# Side-chain swaps in a nanobody against a VapC family toxin

The target, a type II toxin-antitoxin system VapC family toxin from Eubacteriales: MCLDNNIEIVTSTITVEEYLVFPYASGRMEFADNFKRFIAYINIQVIEIDCEIAEQAAKIRGKFKHFKAMDSLQIAEAKVSKCDMFFTNDKQLKQEKELPCMTMDDL

The starting binder, a nanobody of 117 residues: QVQLQESGGGLVQAGGSLRLSCKASGITLSNYIVTWYRQAPGKERELVALIFPSGQTITVDSVKGRFTISRDNVQNTVYLEMNNLKPEDTAVYYCNAYNFRINREYWGQGTQVTVSS

Modelled complex:
Amino acid sequence: MCLDNNIEIVTSTITVEEYLVFPYASGRMEFADNFKRFIAYINIQVIEIDCEIAEQAAKIRGKFKHFKAMDSLQIAEAKVSKCDMFFTNDKQLKQEKELPCMTMDDL
Amino acid sequence: QVQLQESGGGLVQAGGSLRLSCKASGITLSNYIVTWYRQAPGKERELVALIFPSGQTITVDSVKGRFTISRDNVQNTVYLEMNNLKPEDTAVYYCNAYNFRINREYWGQGTQVTVSS
Repeated sequence: MCLDNNIEIVTSTITVEEYLVFPYASGRMEFADNFKRFIAYINIQVIEIDCEIAEQAAKIRGKFKHFKAMDSLQIAEAKVSKCDMFFTNDKQLKQEKELPCMTMDDL
Repeated sequence: QVQLQESGGGLVQAGGSLRLSCKASGITLSNYIVTWYRQAPGKERELVALIFPSGQTITVDSVKGRFTISRDNVQNTVYLEMNNLKPEDTAVYYCNAYNFRINREYWGQGTQVTVSS
């Protein structure tokens, strides 16, 4: 059963790649299929990194030197989308109080 | 066999409160995304609130501040506390449990909530 457009749940193509590494490496393709069903079930918007997001990520890294490039790109995606929840595999991002995020381990 | 049973619905005056319960048998709800949906006559079913296994919650804007979803792991029950009820909240409320890792989804039969003006 798919969730409606009542809430904005967003993830990055980075998160999709990171989650799918294990299914492909192990041959456990049921995990990939179930992940794809989950994306559809809760109507997660998978967003790509474009130039606007890249510029926002650069601003973030310019202010907060502890963020790596992949972290700042995901934070930028979450901020630009103004999502209700951002799914990531990076546990460091959960510590951002202004960013409503969860990891796949939270699921 | 897995069962989700909703309870706590009924007739209430506008401004009143109700607490819905979704009690599970055959599964452990804390391993599931548990969602309350509602469906008013002639309308599509809509999401109201959900709680993740972690305990984090999402509530839709139309009921934010009035409805609270919570879980009691000892009772294996998820609640929807509904305050300041409005006639627009009149609907059948359904409990859904979903675990994407094992691709399992269960629905309750629903409980009627009627809010009179």

The site includes helical target residues N34, R37, F38, Y41 and I42, strand residues I9 and M85, and the chain ends, M1 to I7 and M102 to L107. The binder meets this largely nonpolar surface with its three variable loops, CDR1 to CDR3, and part of its framework. Numbering is sequential along each chain and follows no antibody scheme.

All structures and binding effects here are computed, and none has been measured. Each variant is made from, and compared with, the best design so far, called the reference. Swaps are always in the binder.

## Q56I and I58M

With Q56I and I58M, the binder may well bind the target more avidly, and this variant becomes the reference.

Both positions lie in CDR2. Q56 rests against target M102, whereas I56 lies against target D106. M58 keeps the contacts of I58 with target I7, I9 and M85 and also reaches D84. Nearby, binder S54 gains a hydrogen bond to target D106, while binder F52 loses touch with target F87. Long, flexible methionine plausibly fits this nonpolar patch better than branched isoleucine, but the two swaps share the credit.

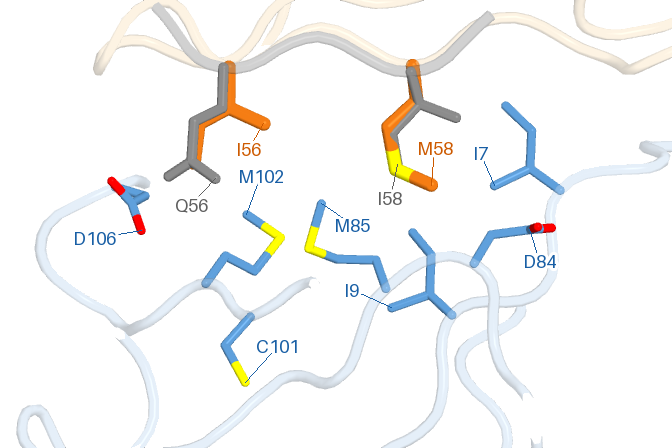
I58M and Q56I near target I7, I9, D84, M85, M102 and D106, with old side chains gray, new ones orange and target residues blue. Throughout, dashed lines are the polar contacts of just the one model drawn; the text goes by what most predictions agree on, which may be fewer bonds.

## E105L

E105L is predicted to make the binder hold the target more tightly, and it is carried forward.

In the reference, E105 of CDR3 both touches target Y41 and hydrogen-bonds to it. Leucine keeps the contact and gives up the bond. A carboxylate must shed water to enter an interface, so the bond may not repay that cost, while leucine meets the aromatic ring with no such penalty.

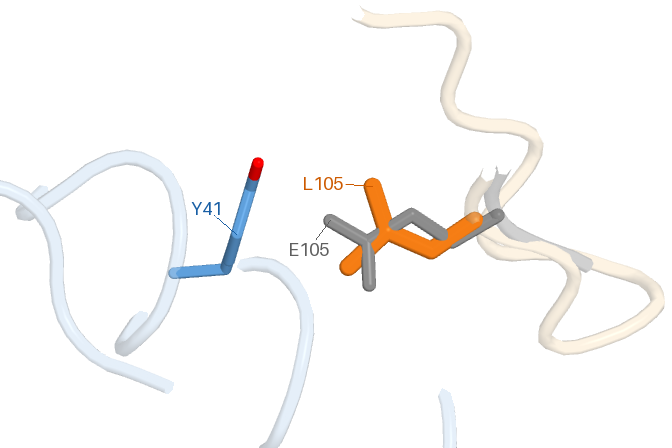
E105L beside target Y41.

## T35V, P53M and S54K

The affinity of the T35V, P53M and S54K variant is estimated to be higher than that of the reference, which it replaces.

In CDR1, T35 has no steady contact, but valine, similar in shape and lacking the hydroxyl, settles against target Y41. In CDR2, M53 meets target L107 as proline does. K54 trades serine's hydrogen bonds with target D106 for one to the backbone of D105, and lies along D106 and L107. Its positive charge may suit this acidic stretch.

Binder I33 also gains target Y41, and binder F52 gains target F38 and I42. CDR3 loses contacts with target F35 and F38 and a backbone hydrogen bond with N34. Broader nonpolar contact with the helix may outweigh these losses, though no single swap can be credited.

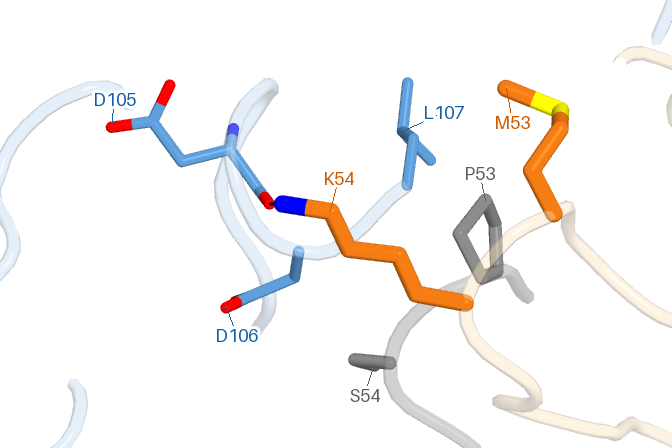
S54K and P53M beside target D105, D106 and L107.

## I33V and R101Q

With I33V and R101Q, the modelled complex seems far more loosely bound, so the reference stands.

I33 in CDR1 spans target F38 and Y41, while valine, one carbon shorter, reaches only Y41. R101 in CDR3 rests against target N34, but glutamine only grazes N34 and R37. Binder F100 also loses target R37, and binder W107 loses target M1. Shorter side chains seem to thin the contact with the helix, and either swap could be responsible.

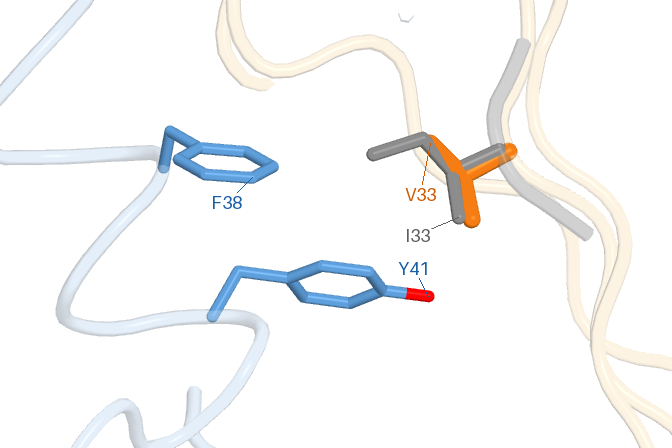
I33V beside target F38 and Y41.

## K54I, T59N and N103F

Relative to the reference, K54I, T59N and N103F are predicted to strongly disfavor complex formation and are set aside.

I54 still touches target D106 but loses L107 and the hydrogen bond to the D105 backbone. In CDR2, T59 only brushes target I7, whereas N59 forms a backbone hydrogen bond to target Y41. In CDR3, position 103 leaves target R37 for F22, P23 and F31.

The binder shifts, and its F100 gains target F35, but its I33, Y37 and I56 lose target Y41, L3 and D106, respectively. The new aromatic contacts apparently do not compensate for the disturbed interface.

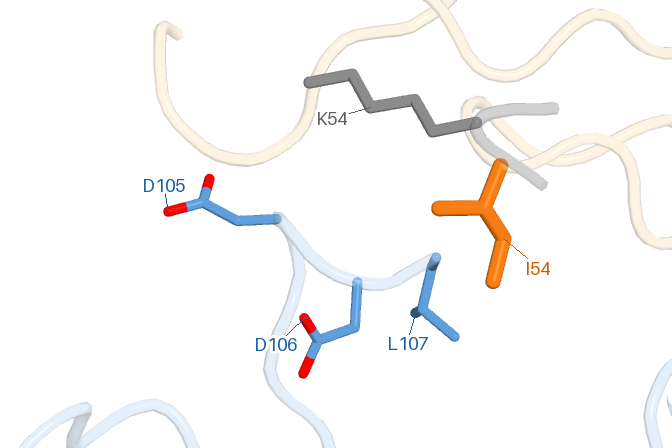
K54I beside target D105, D106 and L107.

## Y98Q

With Y98Q, the binder is expected to bind much less avidly, and tyrosine stays.

Y98 in CDR3 lies against target Y41. Glutamine instead touches and hydrogen-bonds to target N34, with the binder in a different orientation. This lone swap suggests that contact between the two tyrosines helps seat the binder, and that a new hydrogen bond is a poor substitute.

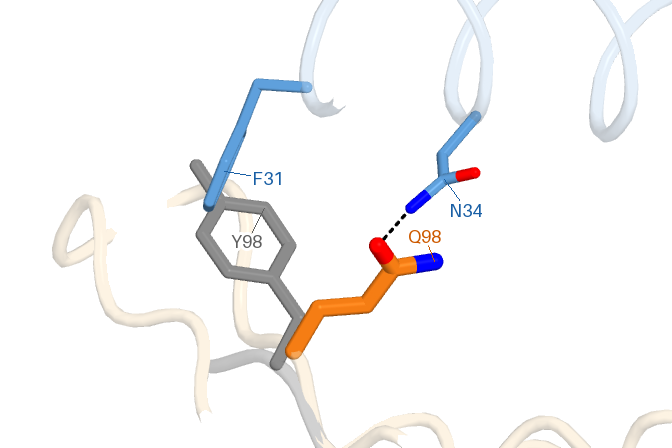
Y98Q near target F31 and N34, with the old binder laid onto the new pose.

## F52Y

F52Y is predicted to loosen binding greatly and is not kept.

F52 in CDR2 sits among target F38, I42, M102 and L107, all nonpolar. Tyrosine adds only a hydroxyl, yet the variant has no reliable placement on the target, so its contacts cannot be read. The likely explanation is that this pocket offers the hydroxyl neither room nor a polar partner.

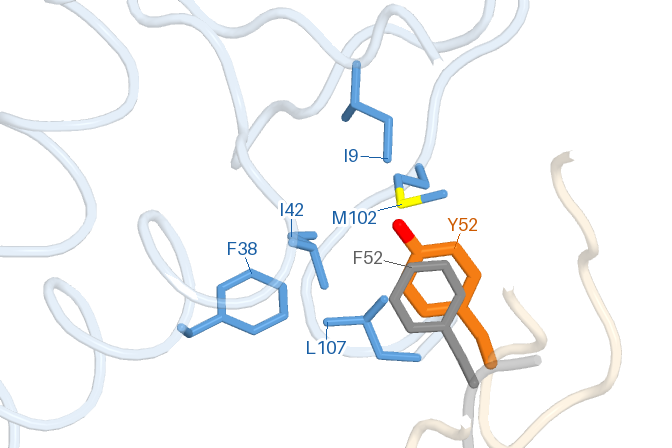
F52Y with target I9, F38, I42, M102 and L107.

## F100L

The F100L variant's affinity is estimated to be far lower than that of the reference, which is retained.

F100 in CDR3 bridges two parts of the target, touching N34, R37 and F38 on one side and M104 and L107 on the other, with a backbone hydrogen bond to R37. Leucine keeps only F38. Binder V35 and R101 also lose target Y41 and N34, respectively. Nonpolar character alone seems insufficient here, probably because spanning the gap takes a broad ring.

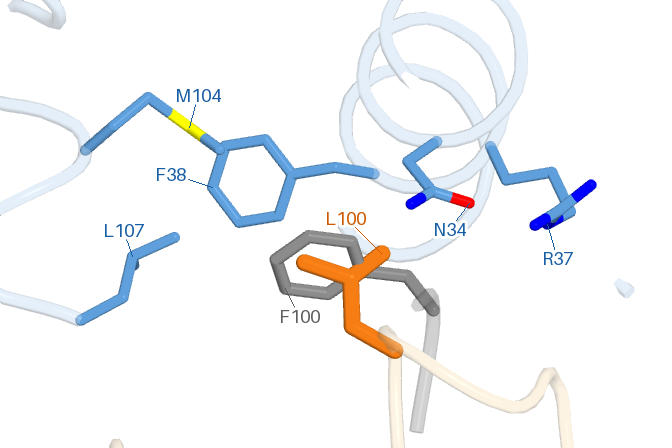
F100L with target N34, R37, F38, M104 and L107.

## T59Y, Y98P and F100N

With T59Y, Y98P and F100N, the predicted complex seems much less tightly bound, and the swaps are dropped.

No dependable binding geometry emerges. Tyrosine adds bulk where T59 only skims target I7, proline removes the ring that meets target Y41, and asparagine puts a small polar group in place of the bridging F100. Replacements at 98 and 100 are each costly alone, so little can be inferred about T59Y.

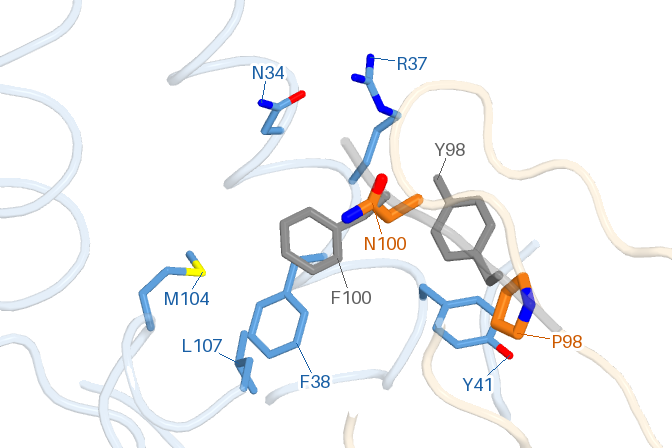
F100N and Y98P near target N34, R37, F38, Y41, M104 and L107, with the variant laid onto the earlier design's pose.

## F52Y and I56L

F52Y with I56L seems, in the prediction, to strongly disfavor complex formation, leaving the reference unchanged.

In the reference, I56 touches target M102 and D106, and leucine offers the same volume with different branching. The variant's position on the target is unresolved, as with F52Y alone. The hydroxyl at 52 could account for the result, leaving the effect of I56L unknown.

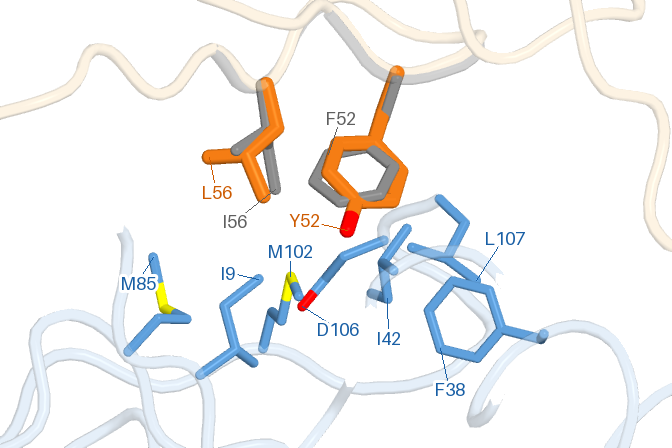
F52Y and I56L near target F38, I42, M102, D106 and L107, with the variant laid onto the earlier design's pose.

## F100P

With F100P, the binder may well bind far less avidly, so phenylalanine remains.

No credible docked arrangement is found. Proline is too compact to reach from target F38 to M104 and L107. It also restricts the backbone and lacks an amide hydrogen, which could disturb CDR3 where it hydrogen-bonds to target R37.

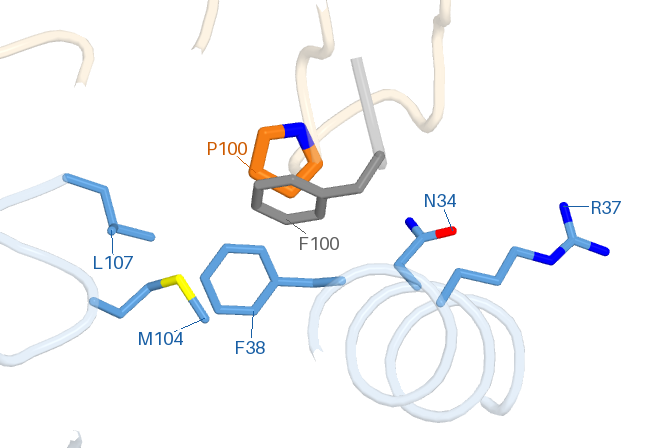
F100P with target N34, R37, F38, M104 and L107.

## I56S, N96Q and Y98S

I56S, N96Q and Y98S together are computed to make the binder hold the target more loosely, and they are not adopted.

Serine at 56 has no lasting contact, where isoleucine meets target M102 and D106. In CDR3, N96 hydrogen-bonds to target Y41 and Y98 rests against it, but Q96 and S98 both bond to target N34 instead, in a different binding orientation. As with Y98Q, leaving Y41 for N34 accompanies a loss. The contacts do not explain why this loss is smaller.

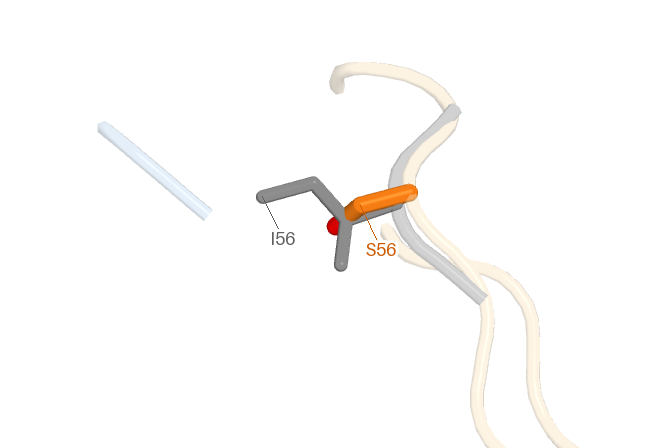
I56S, with the old binder laid onto the new pose and no target residue close enough to be drawn.

## F52N, N96H and F100Y

The affinity of the F52N, N96H and F100Y variant is estimated to fall far below that of the reference, which stays in place.

The binder cannot be placed with confidence. Asparagine withdraws the ring from the pocket around target F38 and I42, histidine alters the hydrogen-bond partner of target Y41, and tyrosine adds a hydroxyl to the ring that reaches target M104 and L107. Any of these could contribute, so F100Y cannot be judged separately.

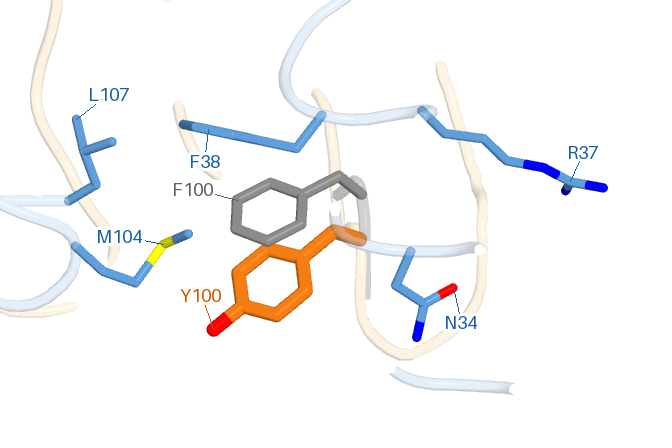
F100Y with target N34, R37, F38, M104 and L107.

## M58F and Y98M

With M58F and Y98M, the computed complex seems far more loosely bound, and neither swap is kept.

Both replacements are nonpolar, yet the binder's placement is uncertain. A rigid ring at 58 may not follow the surface of target I7, I9, D84 and M85 as methionine does, while methionine at 98 offers no ring to target Y41. Their effects cannot be separated.

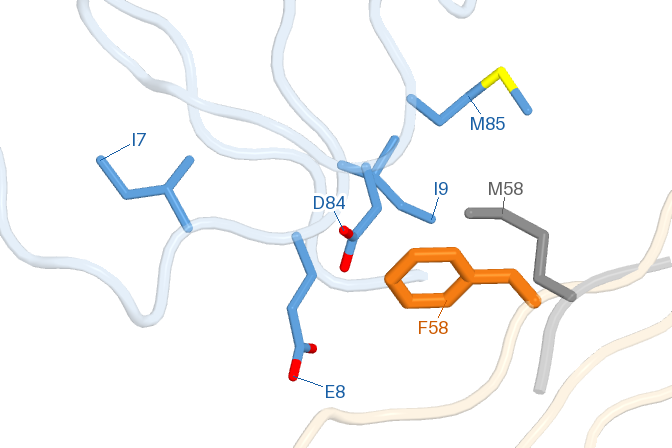
M58F with target I7, E8, I9, D84 and M85.

## F52Y, N96E and Y98S

Relative to the reference, F52Y, N96E and Y98S are expected to strongly disfavor complex formation and are discarded.

No trustworthy model of the complex results. Besides adding the hydroxyl at 52, the variant changes two partners of target Y41, putting a charge at 96 and removing the ring at 98. Because F52Y alone is comparably damaging, the other swaps cannot be assessed.

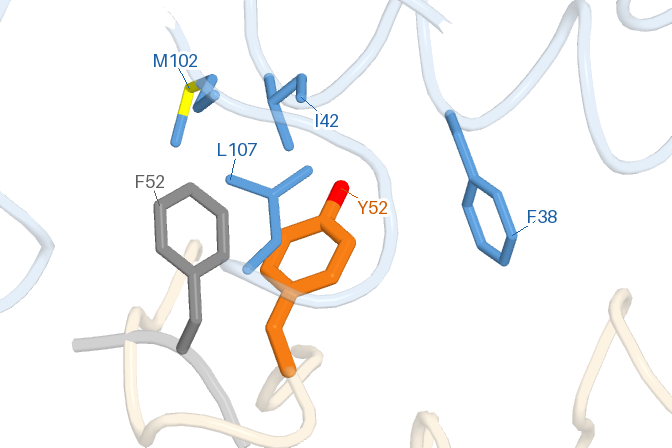
F52Y with target F38, I42, M102 and L107.

## L105H

With L105H, the binder is predicted to bind much less avidly, and leucine stays.

In the current reference, L105 only grazes target M1 and Y41. Histidine lies against Y41, but the binder shifts. Binder Y37 moves from target L3 to Y41, and binder L50 gains target I7 and I42, while binder I33 and F52 lose target Y41 and F38, respectively. Both glutamate and histidine fare worse than leucine, suggesting that this position favors a nonpolar side chain even when its direct contact is light.

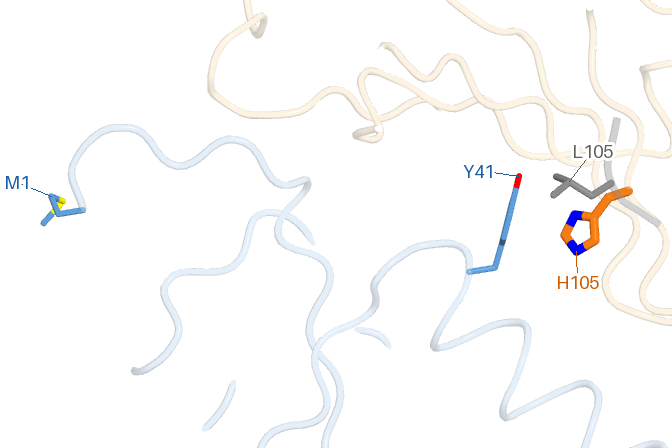
L105H beside target M1 and Y41.

## The final design and what the target wants

The best design carries T35V, P53M, S54K, Q56I, I58M and E105L. It is predicted to bind far better than the starting binder, with moderate confidence in the modelled interface.

Its sequence: QVQLQESGGGLVQAGGSLRLSCKASGITLSNYIVVWYRQAPGKERELVALIFMKGITMTVDSVKGRFTISRDNVQNTVYLEMNNLKPEDTAVYYCNAYNFRINRLYWGQGTQVTVSS

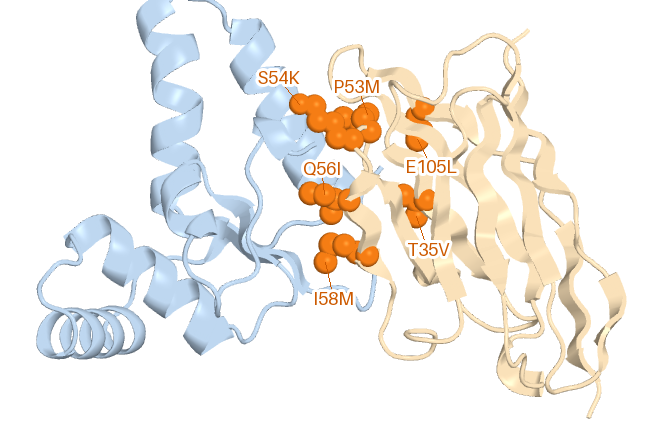
The whole final complex, target pale blue and binder pale orange, with side chains that differ from the start as orange spheres.

The predictions favor a largely nonpolar interface built around target F38 and Y41 and extending to M102, M104 and L107. Single swaps give the firmest guidance: phenylalanine at binder 52 for the nonpolar pocket, phenylalanine at 100 to bridge the helix and the chain end, and tyrosine at 98 and leucine at 105 beside target Y41.

Grouped swaps support the rest more tentatively. They favor binder I33 and V35 against the helix, with N96 hydrogen-bonding to target Y41 and R101 beside target N34. In CDR2 they favor nonpolar M53 and I56 along the target's C-terminal stretch, K54 by its aspartates, and flexible M58 over target I7, I9 and M85.

The changes to avoid, by these predictions, are a hydroxyl on the ring at binder 52, loss of the ring at 98 or 100, and a polar side chain at 105. New hydrogen bonds or aromatic contacts bring no predicted benefit in the variants where the binder shifts or reorients.